Scientist: The target is a head-tail adaptor protein from Bacillaceae: MMYLRQGKSSVEIGELRTKIDICVEGTEIDRKNGIQKTVYNSILTTRAKVIGESGKAFLGADRELHQVRKRVFLRKRRNLQLTEKHFIRLEDGYVYKIYSLNEYDVMFNELLLQRIEQ
The starting design is a 74-residue minibinder: SRQERLLRRMKRLARRYPSPNIDDLLEDFELLLRSGSERDLRDRAREFRADVREARAALGDPDDADDADDEDDQ

Modelled complex:
């Protein structure tokens, strides 16, 4: 079930208390050995409401997909349009792919995040 | 009010030390003035001050500049 419509928003700016990093994917070359590696560089540190969510959407199909998912609410920003090319780093230190990006209301976006393999 | 004085100081500091993170905290603070609790305002202000302190240190600026004294309400 997509969270496309809410009659009244239940998210308020004061609930956004968890620090997150909005990141972009890049590459670096280790000059010592010449090997390229994928890196995720923070372009904004901000606050979000983070809710753990596990297992519901893909029960029984792919256990790796079911293990770590997060539902995140954050404020819309005129100078930063989130897309699926952005990544989120959470306080656990892991980077998450944006699996779904939805407009929640006039102030907030809802992200469904899935931890990526490093 | 005390909250409005703090907002004016935060705006001065954000102009002196511009960054995406500092600007983001100021925007949150302004929204919280309309609809947030005093606890949320204090928490955002604390984080704002910490980011400004880091920016001052990175630039070699003095800690606690003279314009910080307008907190003393005469």
């Amino acid at each position: 079930m997509m969270y496309l419509r809410q009659g009244k928003s239940s998210v308020e700016i004061g609930e956004l208390r968890t620090k997150i990093d909005i990141c972009v994917e890049g590459t670096e070359i280790d000059r010592k050995n010449g090997i390229q590696k994928t890196v995720y560089n923070s372009i904004l540190t901000t606050r979000a409401k983070v809710i753990g969510e596990s297992g519901k959407a893909f029960l029984g199909a792919d256990r790796e997909l079911h293990q770590v998912r997060k539902r995140v609410f954050l404020r819309k920003r005129r100078n930063l349009q989130l897309t699926e090319k952005h990544f989120i780093r959470l306080e656990d230190g892991y980077v998450y792919k944006i699996y779904s990006l939805n407009e929640y209301d006039v102030m907030f976006n809802e992200l469904l995040l899935q931890r990526i393999e490093q | 009010s005390r909250q409005e004085r703090l907002l004016r100081r935060m705006k001065r500091l954000a102009r002196r030390y511009p960054s995406p993170n500092i600007d983001d905290l100021l925007e949150d603070f302004e929204l919280l003035l309309r609809s947030g609790s005093e606890r949320d305002l204090r928490d955002r202000a604390r984080e704002f001050r910490a980011d400004v302190r880091e920016a001052r240190a990175a630039l070699g600026d003095p800690d606690d500049a003279d314009d910080a004294d307008d907190e003393d309400d005469q």
How does it sit?

Colleague: All structures and outcomes here are computed predictions, with nothing measured experimentally. On the binder's second helix, D24, E27 and D28 form salt bridges with target R75, and N21 hydrogen-bonds to the backbone of target T45. Binder L25 lies against target R47, while L31 and L32 cover target I13. On the third helix, D40 and E47 pair with target R17 and R47 respectively, and R44 hydrogen-bonds to the backbone of target L16.

Scientist: Call the best design so far the parent. If it carried D43->E, would binding get stronger?

Colleague: No, predicted binding stays about the same. D43, on the third helix, has no steady target contact, and the longer glutamate only grazes target R17. The parent stays.

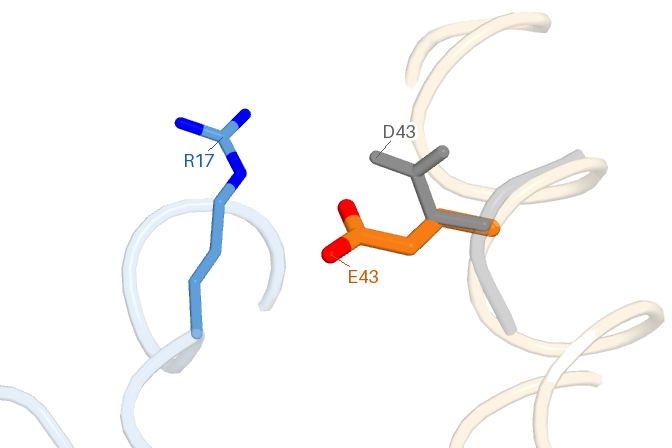
D43->E beside target R17, with the old side chain gray, the new one orange and target residues blue. Each close-up shows one of several predicted models, with close polar atoms joined by dashes; the discussion ignores those that don't recur across predictions.

Scientist: How would you rate D28->N?

Colleague: Neutral, most likely. The uncharged amide gives up the salt bridge to target R75, and binder D24 and R44 each lose a backbone hydrogen bond. The charge at 28 seems dispensable here, but the substitution isn't kept.

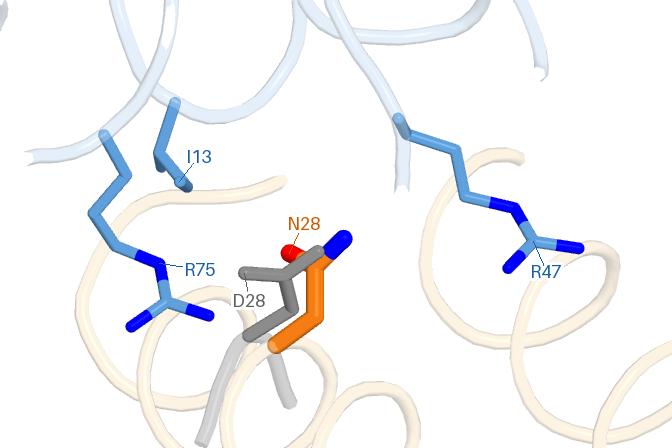
D28->N with target I13, R47 and R75.

Scientist: Gain, loss or no change from N21->H/D24->R/E47->D?

Colleague: A large predicted loss, with no reliable placement of the binder. In the parent, D24 pairs with target R75 and R77, so an arginine there plausibly meets repulsion. The contacts of binder N21 and E47 are also at stake, so the blame can't be assigned.

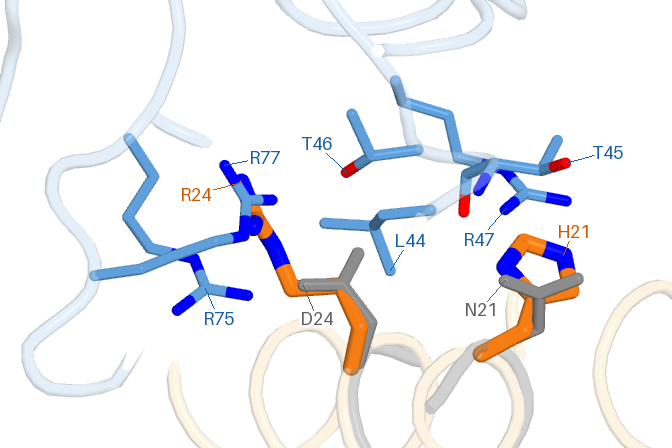
D24->R and N21->H laid onto the parent's pose, near target T45, T46, R75 and R77.

Scientist: Does P20->A strengthen the binder's hold?

Colleague: No, modelled binding stays roughly where it was. At this second-helix position, proline and alanine both just brush target I43 and L44. The parent keeps its proline.

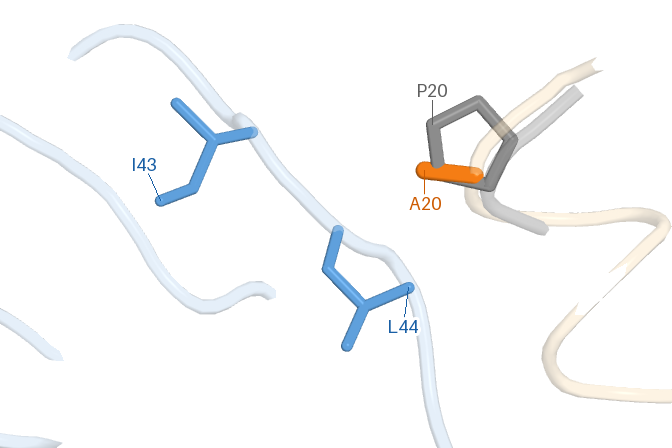
P20->A with target I43 and L44.

Scientist: How does L31->I/D40->E/E47->D fare against the parent?

Colleague: It is predicted to fare worse. Binder I31 keeps target I13 but loses the leucine's contact with M107. Binder E40 gives up the salt bridge to target R17 and settles against G14, near the like-charged E12. Binder D47 pairs with target R17 and R47, but the combination falls short.

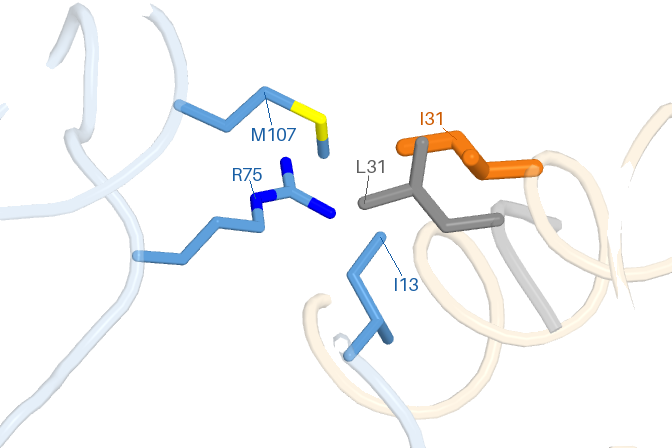
L31->I with target I13, R75 and M107.

Scientist: If the binder carried E27->F/L32->M/R44->L, would it bind more strongly?

Colleague: No, binding is expected to weaken greatly, and the pose becomes uncertain. Phenylalanine can't replace E27's salt bridge to target R75, and leucine's side chain can't hydrogen-bond to target L16. Methionine also replaces a leucine that covers target I13. Any of these could contribute.

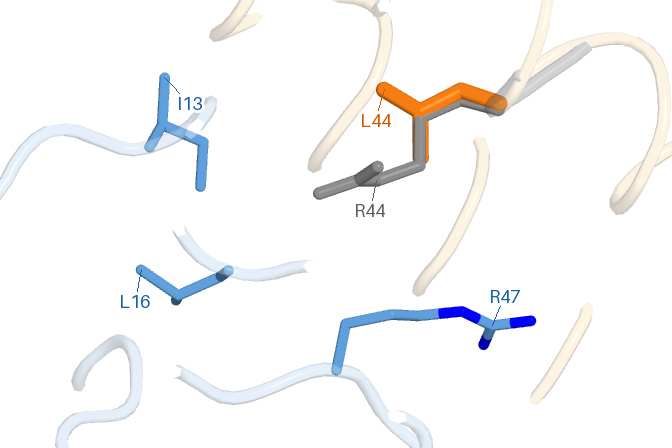
R44->L laid onto the parent's pose, with target I13, L16 and R47.

Scientist: Rate P20->V as a modification.

Colleague: Very harmful, the prediction says, and no dependable pose emerges. Proline's faint contacts with target I43 and L44 don't explain that. Since alanine is tolerated, valine's branching next to the backbone may crowd this spot or suit the helix poorly.

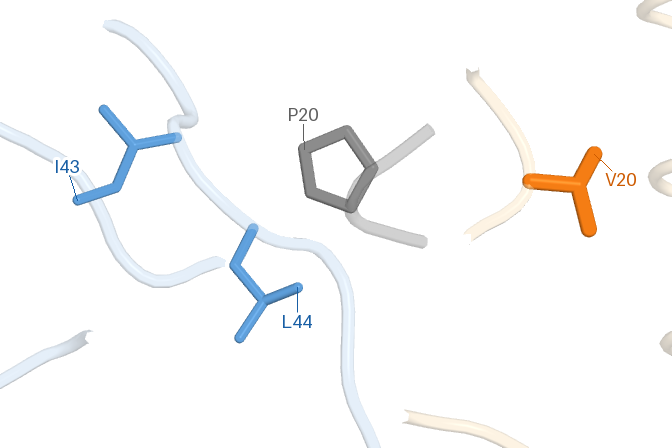
P20->V laid onto the parent's pose, with target I43 and L44.

Scientist: Gain, loss or no change from D24->M?

Colleague: A large computed loss, leaving the binder without a clear position. The aspartate bridges target R75 and R77, hydrogen-bonds to T46 and rests on L44. Methionine has no charge to offer those arginines. As a lone substitution, it points to D24 as an anchor.

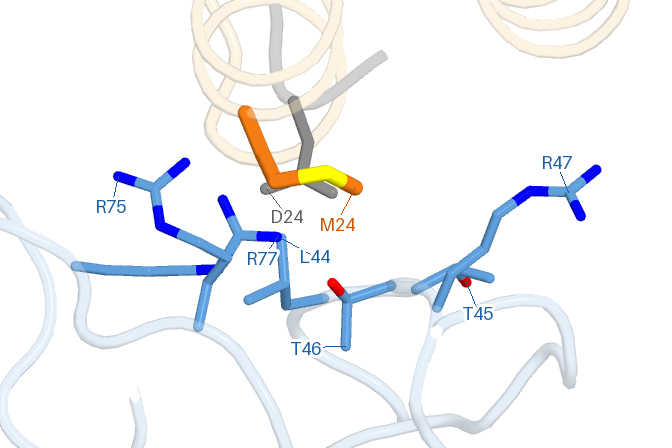
D24->M with target L44, T46, R75 and R77.

Scientist: Does E47->D alone strengthen the hold?

Colleague: Yes, it strengthens predicted binding. The shorter acid keeps the salt bridge to target R47 and adds one to K19, so it probably sits better between them. The two losing mutants that contain it conceal this benefit. It becomes the parent.

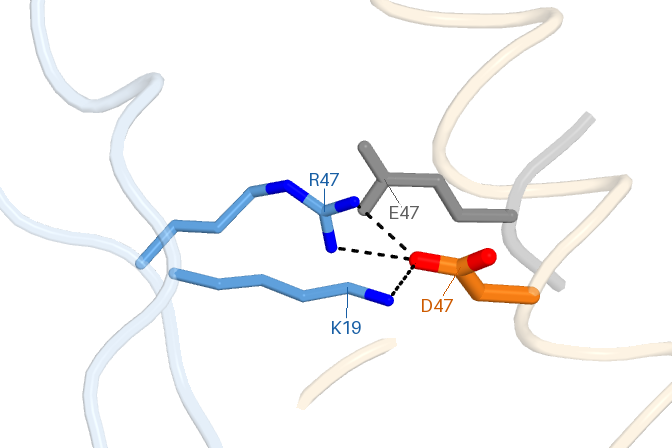
E47->D with target K19 and R47.

Scientist: How does L26->A/D51->A/D63->A compare with that parent?

Colleague: It fares worse in the prediction. These positions, in the second helix, third helix and a loop respectively, have no steady target contact before or after, so contacts don't explain it. Poorer helix packing, or less negative charge facing a basic site, might.

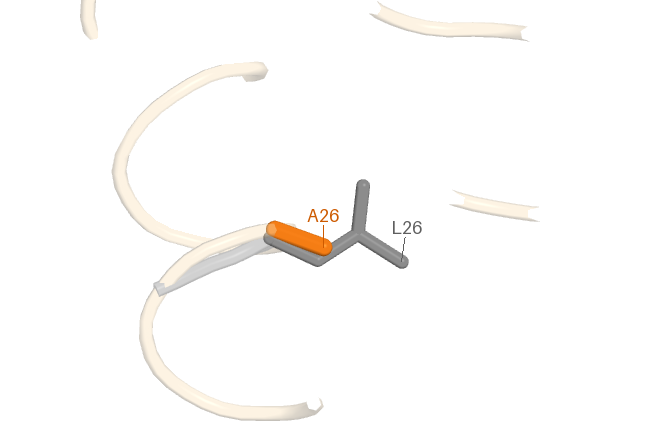
L26->A, with no target residue close enough to draw.

Scientist: With only L31->I, would binding get stronger?

Colleague: No, it is predicted to weaken instead. Leucine touches target I13 and M107, whereas isoleucine touches I13 and R75. The two are equally large, so shape seems to matter, perhaps through leucine's reach to M107.

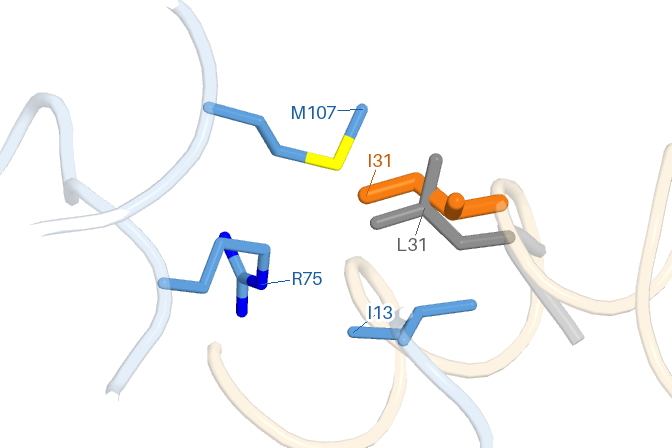
L31->I with target I13, R75 and M107.

Scientist: How do you rate D28->L/L31->H/D43->E?

Colleague: Very harmful, by the prediction. Binder L28 lies against target I13, R47 and R75 but forms no salt bridge, and H31 loses target M107. Binder E43 gains a bridge to target R17, yet R44 and D47 lose their links to target L16 and K19. Earlier single substitutions at 28 and 43 are neutral, which casts suspicion on H31, though leucine at 28 is untested alone.

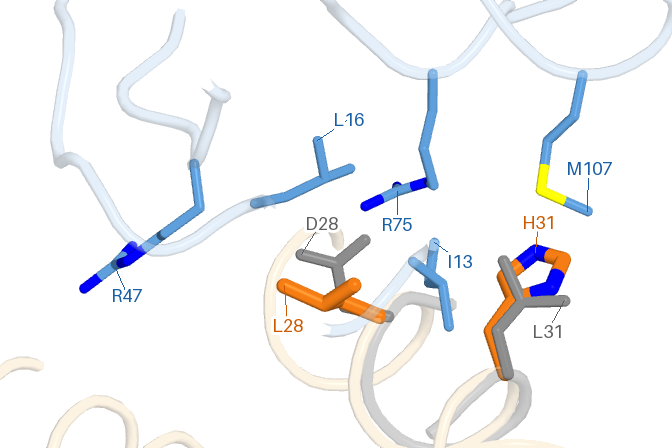
L31->H and D28->L with target I13, R47, R75 and M107.

Scientist: Gain, loss or no change from Q3->H/D40->W/R44->K?

Colleague: A predicted gain, and this becomes the parent. Binder W40 trades the salt bridge with target R17 for a hydrogen bond to E12 and packing against G14 and E15; glycine leaves room for a broad ring. Binder K44 hydrogen-bonds to the backbones of target I13 and L16 and touches G14, though it nears the like-charged R75. H3, on the first helix, makes no steady contact. The pose shifts, bringing binder P20 onto target L44 and costing N21 its bond to target T45. No single substitution can take the credit.

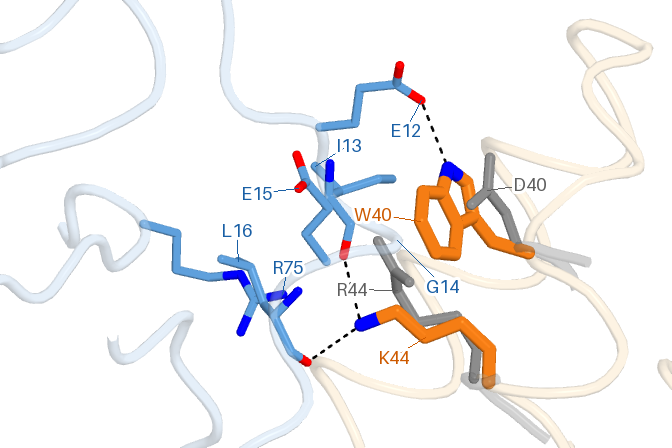
R44->K and D40->W with target E12 through L16 and R75, the old binder laid onto the new pose.

Scientist: Does N21->S/K44->W/R46->N strengthen the hold?

Colleague: No, modelled binding gets much weaker. Serine loses N21's packing against target T45 and T46 and its hydrogen bond to the R47 backbone. Binder W44 spreads over target I13, G14, L16 and R17 without lysine's hydrogen bonds. N46, on the third helix, removes a positive charge near target R17, but any relief appears outweighed.

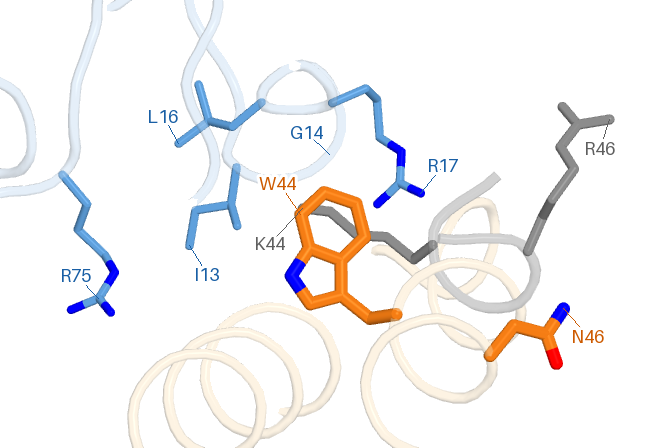
K44->W and R46->N with target I13, G14, L16 and R17.

Scientist: How does W40->D/D43->E/K44->R fare?

Colleague: Worse, as predicted against the parent. Positions 40 and 44 revert to their starting residues, and the pose shifts. Binder D40 regains target R17, but the tryptophan's contacts go, as does lysine's bond to target I13. Binder E43 also loses the salt bridge that D43 now makes with target R17.

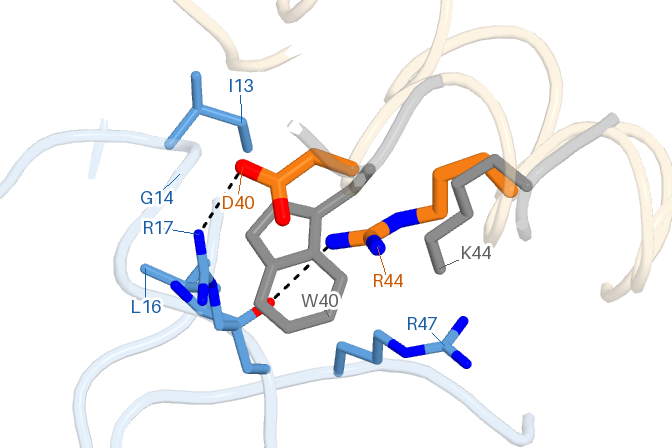
K44->R and W40->D with target I13, G14, L16, R17 and R47, the old binder laid onto the new pose.

Scientist: If the binder carried E54->F, would binding get stronger?

Colleague: No, it is expected to weaken. In this parent E54, on the third helix, forms a salt bridge with target K19. Phenylalanine only skims that lysine, so it likely offers little in exchange for the charge pair.

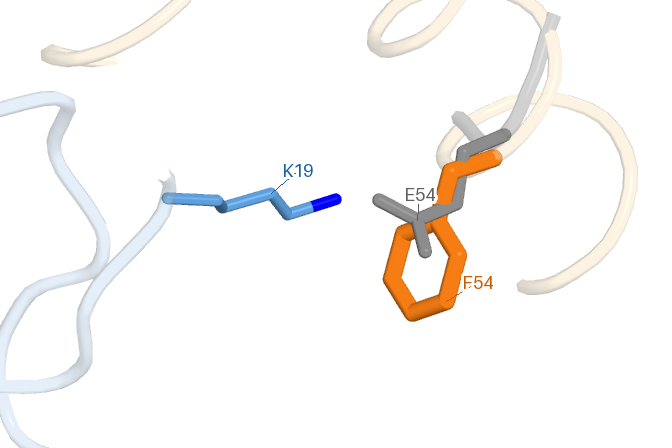
E54->F with target K19.

Scientist: Rate K44->R on its own.

Colleague: Very harmful, according to the prediction. Arginine keeps the hydrogen bonds to the backbones of target I13 and L16 but loses contact with G14. The pose shifts, and binder P20, N21 and D28 lose packing against target L44, T46 and I13 respectively, although some starting contacts return. The bulkier tip may fit poorly alongside W40, since the loss is smaller in the mutant that also restores D40.

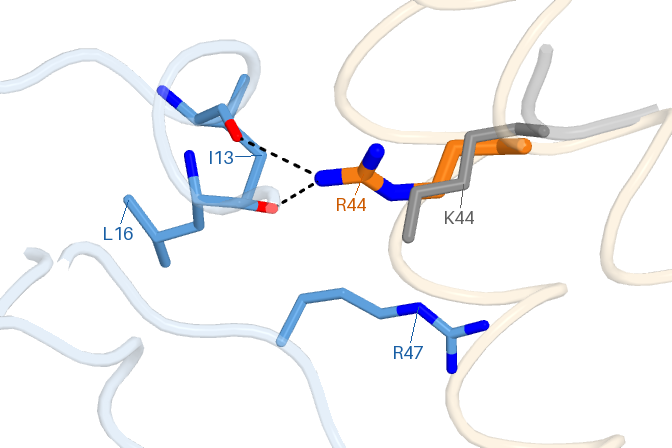
K44->R with target I13, L16 and R47, the old binder laid onto the new pose.

Scientist: Which design is best overall?

Colleague: The one carrying Q3->H/D40->W/R44->K/E47->D. It is predicted to bind far better than the start, with a confidently modelled interface. Its sequence is: SRHERLLRRMKRLARRYPSPNIDDLLEDFELLLRSGSERWLRDKARDFRADVREARAALGDPDDADDADDEDDQ

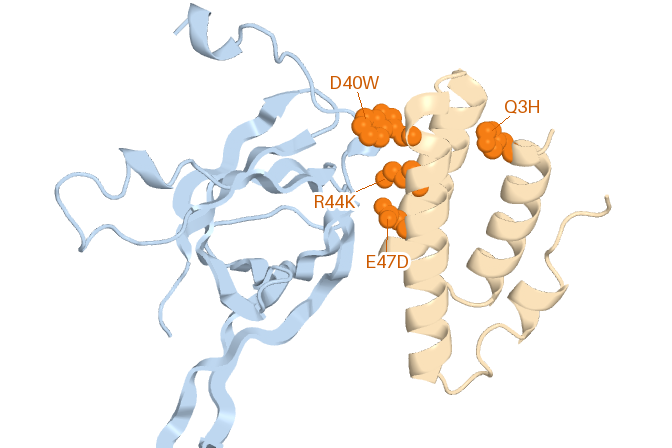
The whole final complex, target pale blue and binder pale orange, with side chains that differ from the start as orange spheres.

Scientist: So what does this target want from a binder?

Colleague: The predictions favor acids facing its basic residues. On the second helix, D24 appears to anchor the binder at target R75 and R77. On the third, the short D47 pairs with target R17 and R47 in the final pose, supported by binder D43, D51 and E54, the last two reaching target K19.

Around target I13 they favor leucine at binder 31, with L32 alongside. For the stretch from target E12 to L16, they prefer W40 together with K44, a broad ring and a slender donor to the backbone. Binder N21 and L25 add contacts along target T45 to R47, though neither is tested alone, and position 20 accepts proline or alanine in the starting design.

They argue against hydrophobic replacements for the acids at 24 and 54, valine at 20, isoleucine at 31, and arginine at 44 alongside W40. Length and branching deserve as much care as charge, because even similar side chains give quite different predicted binding here.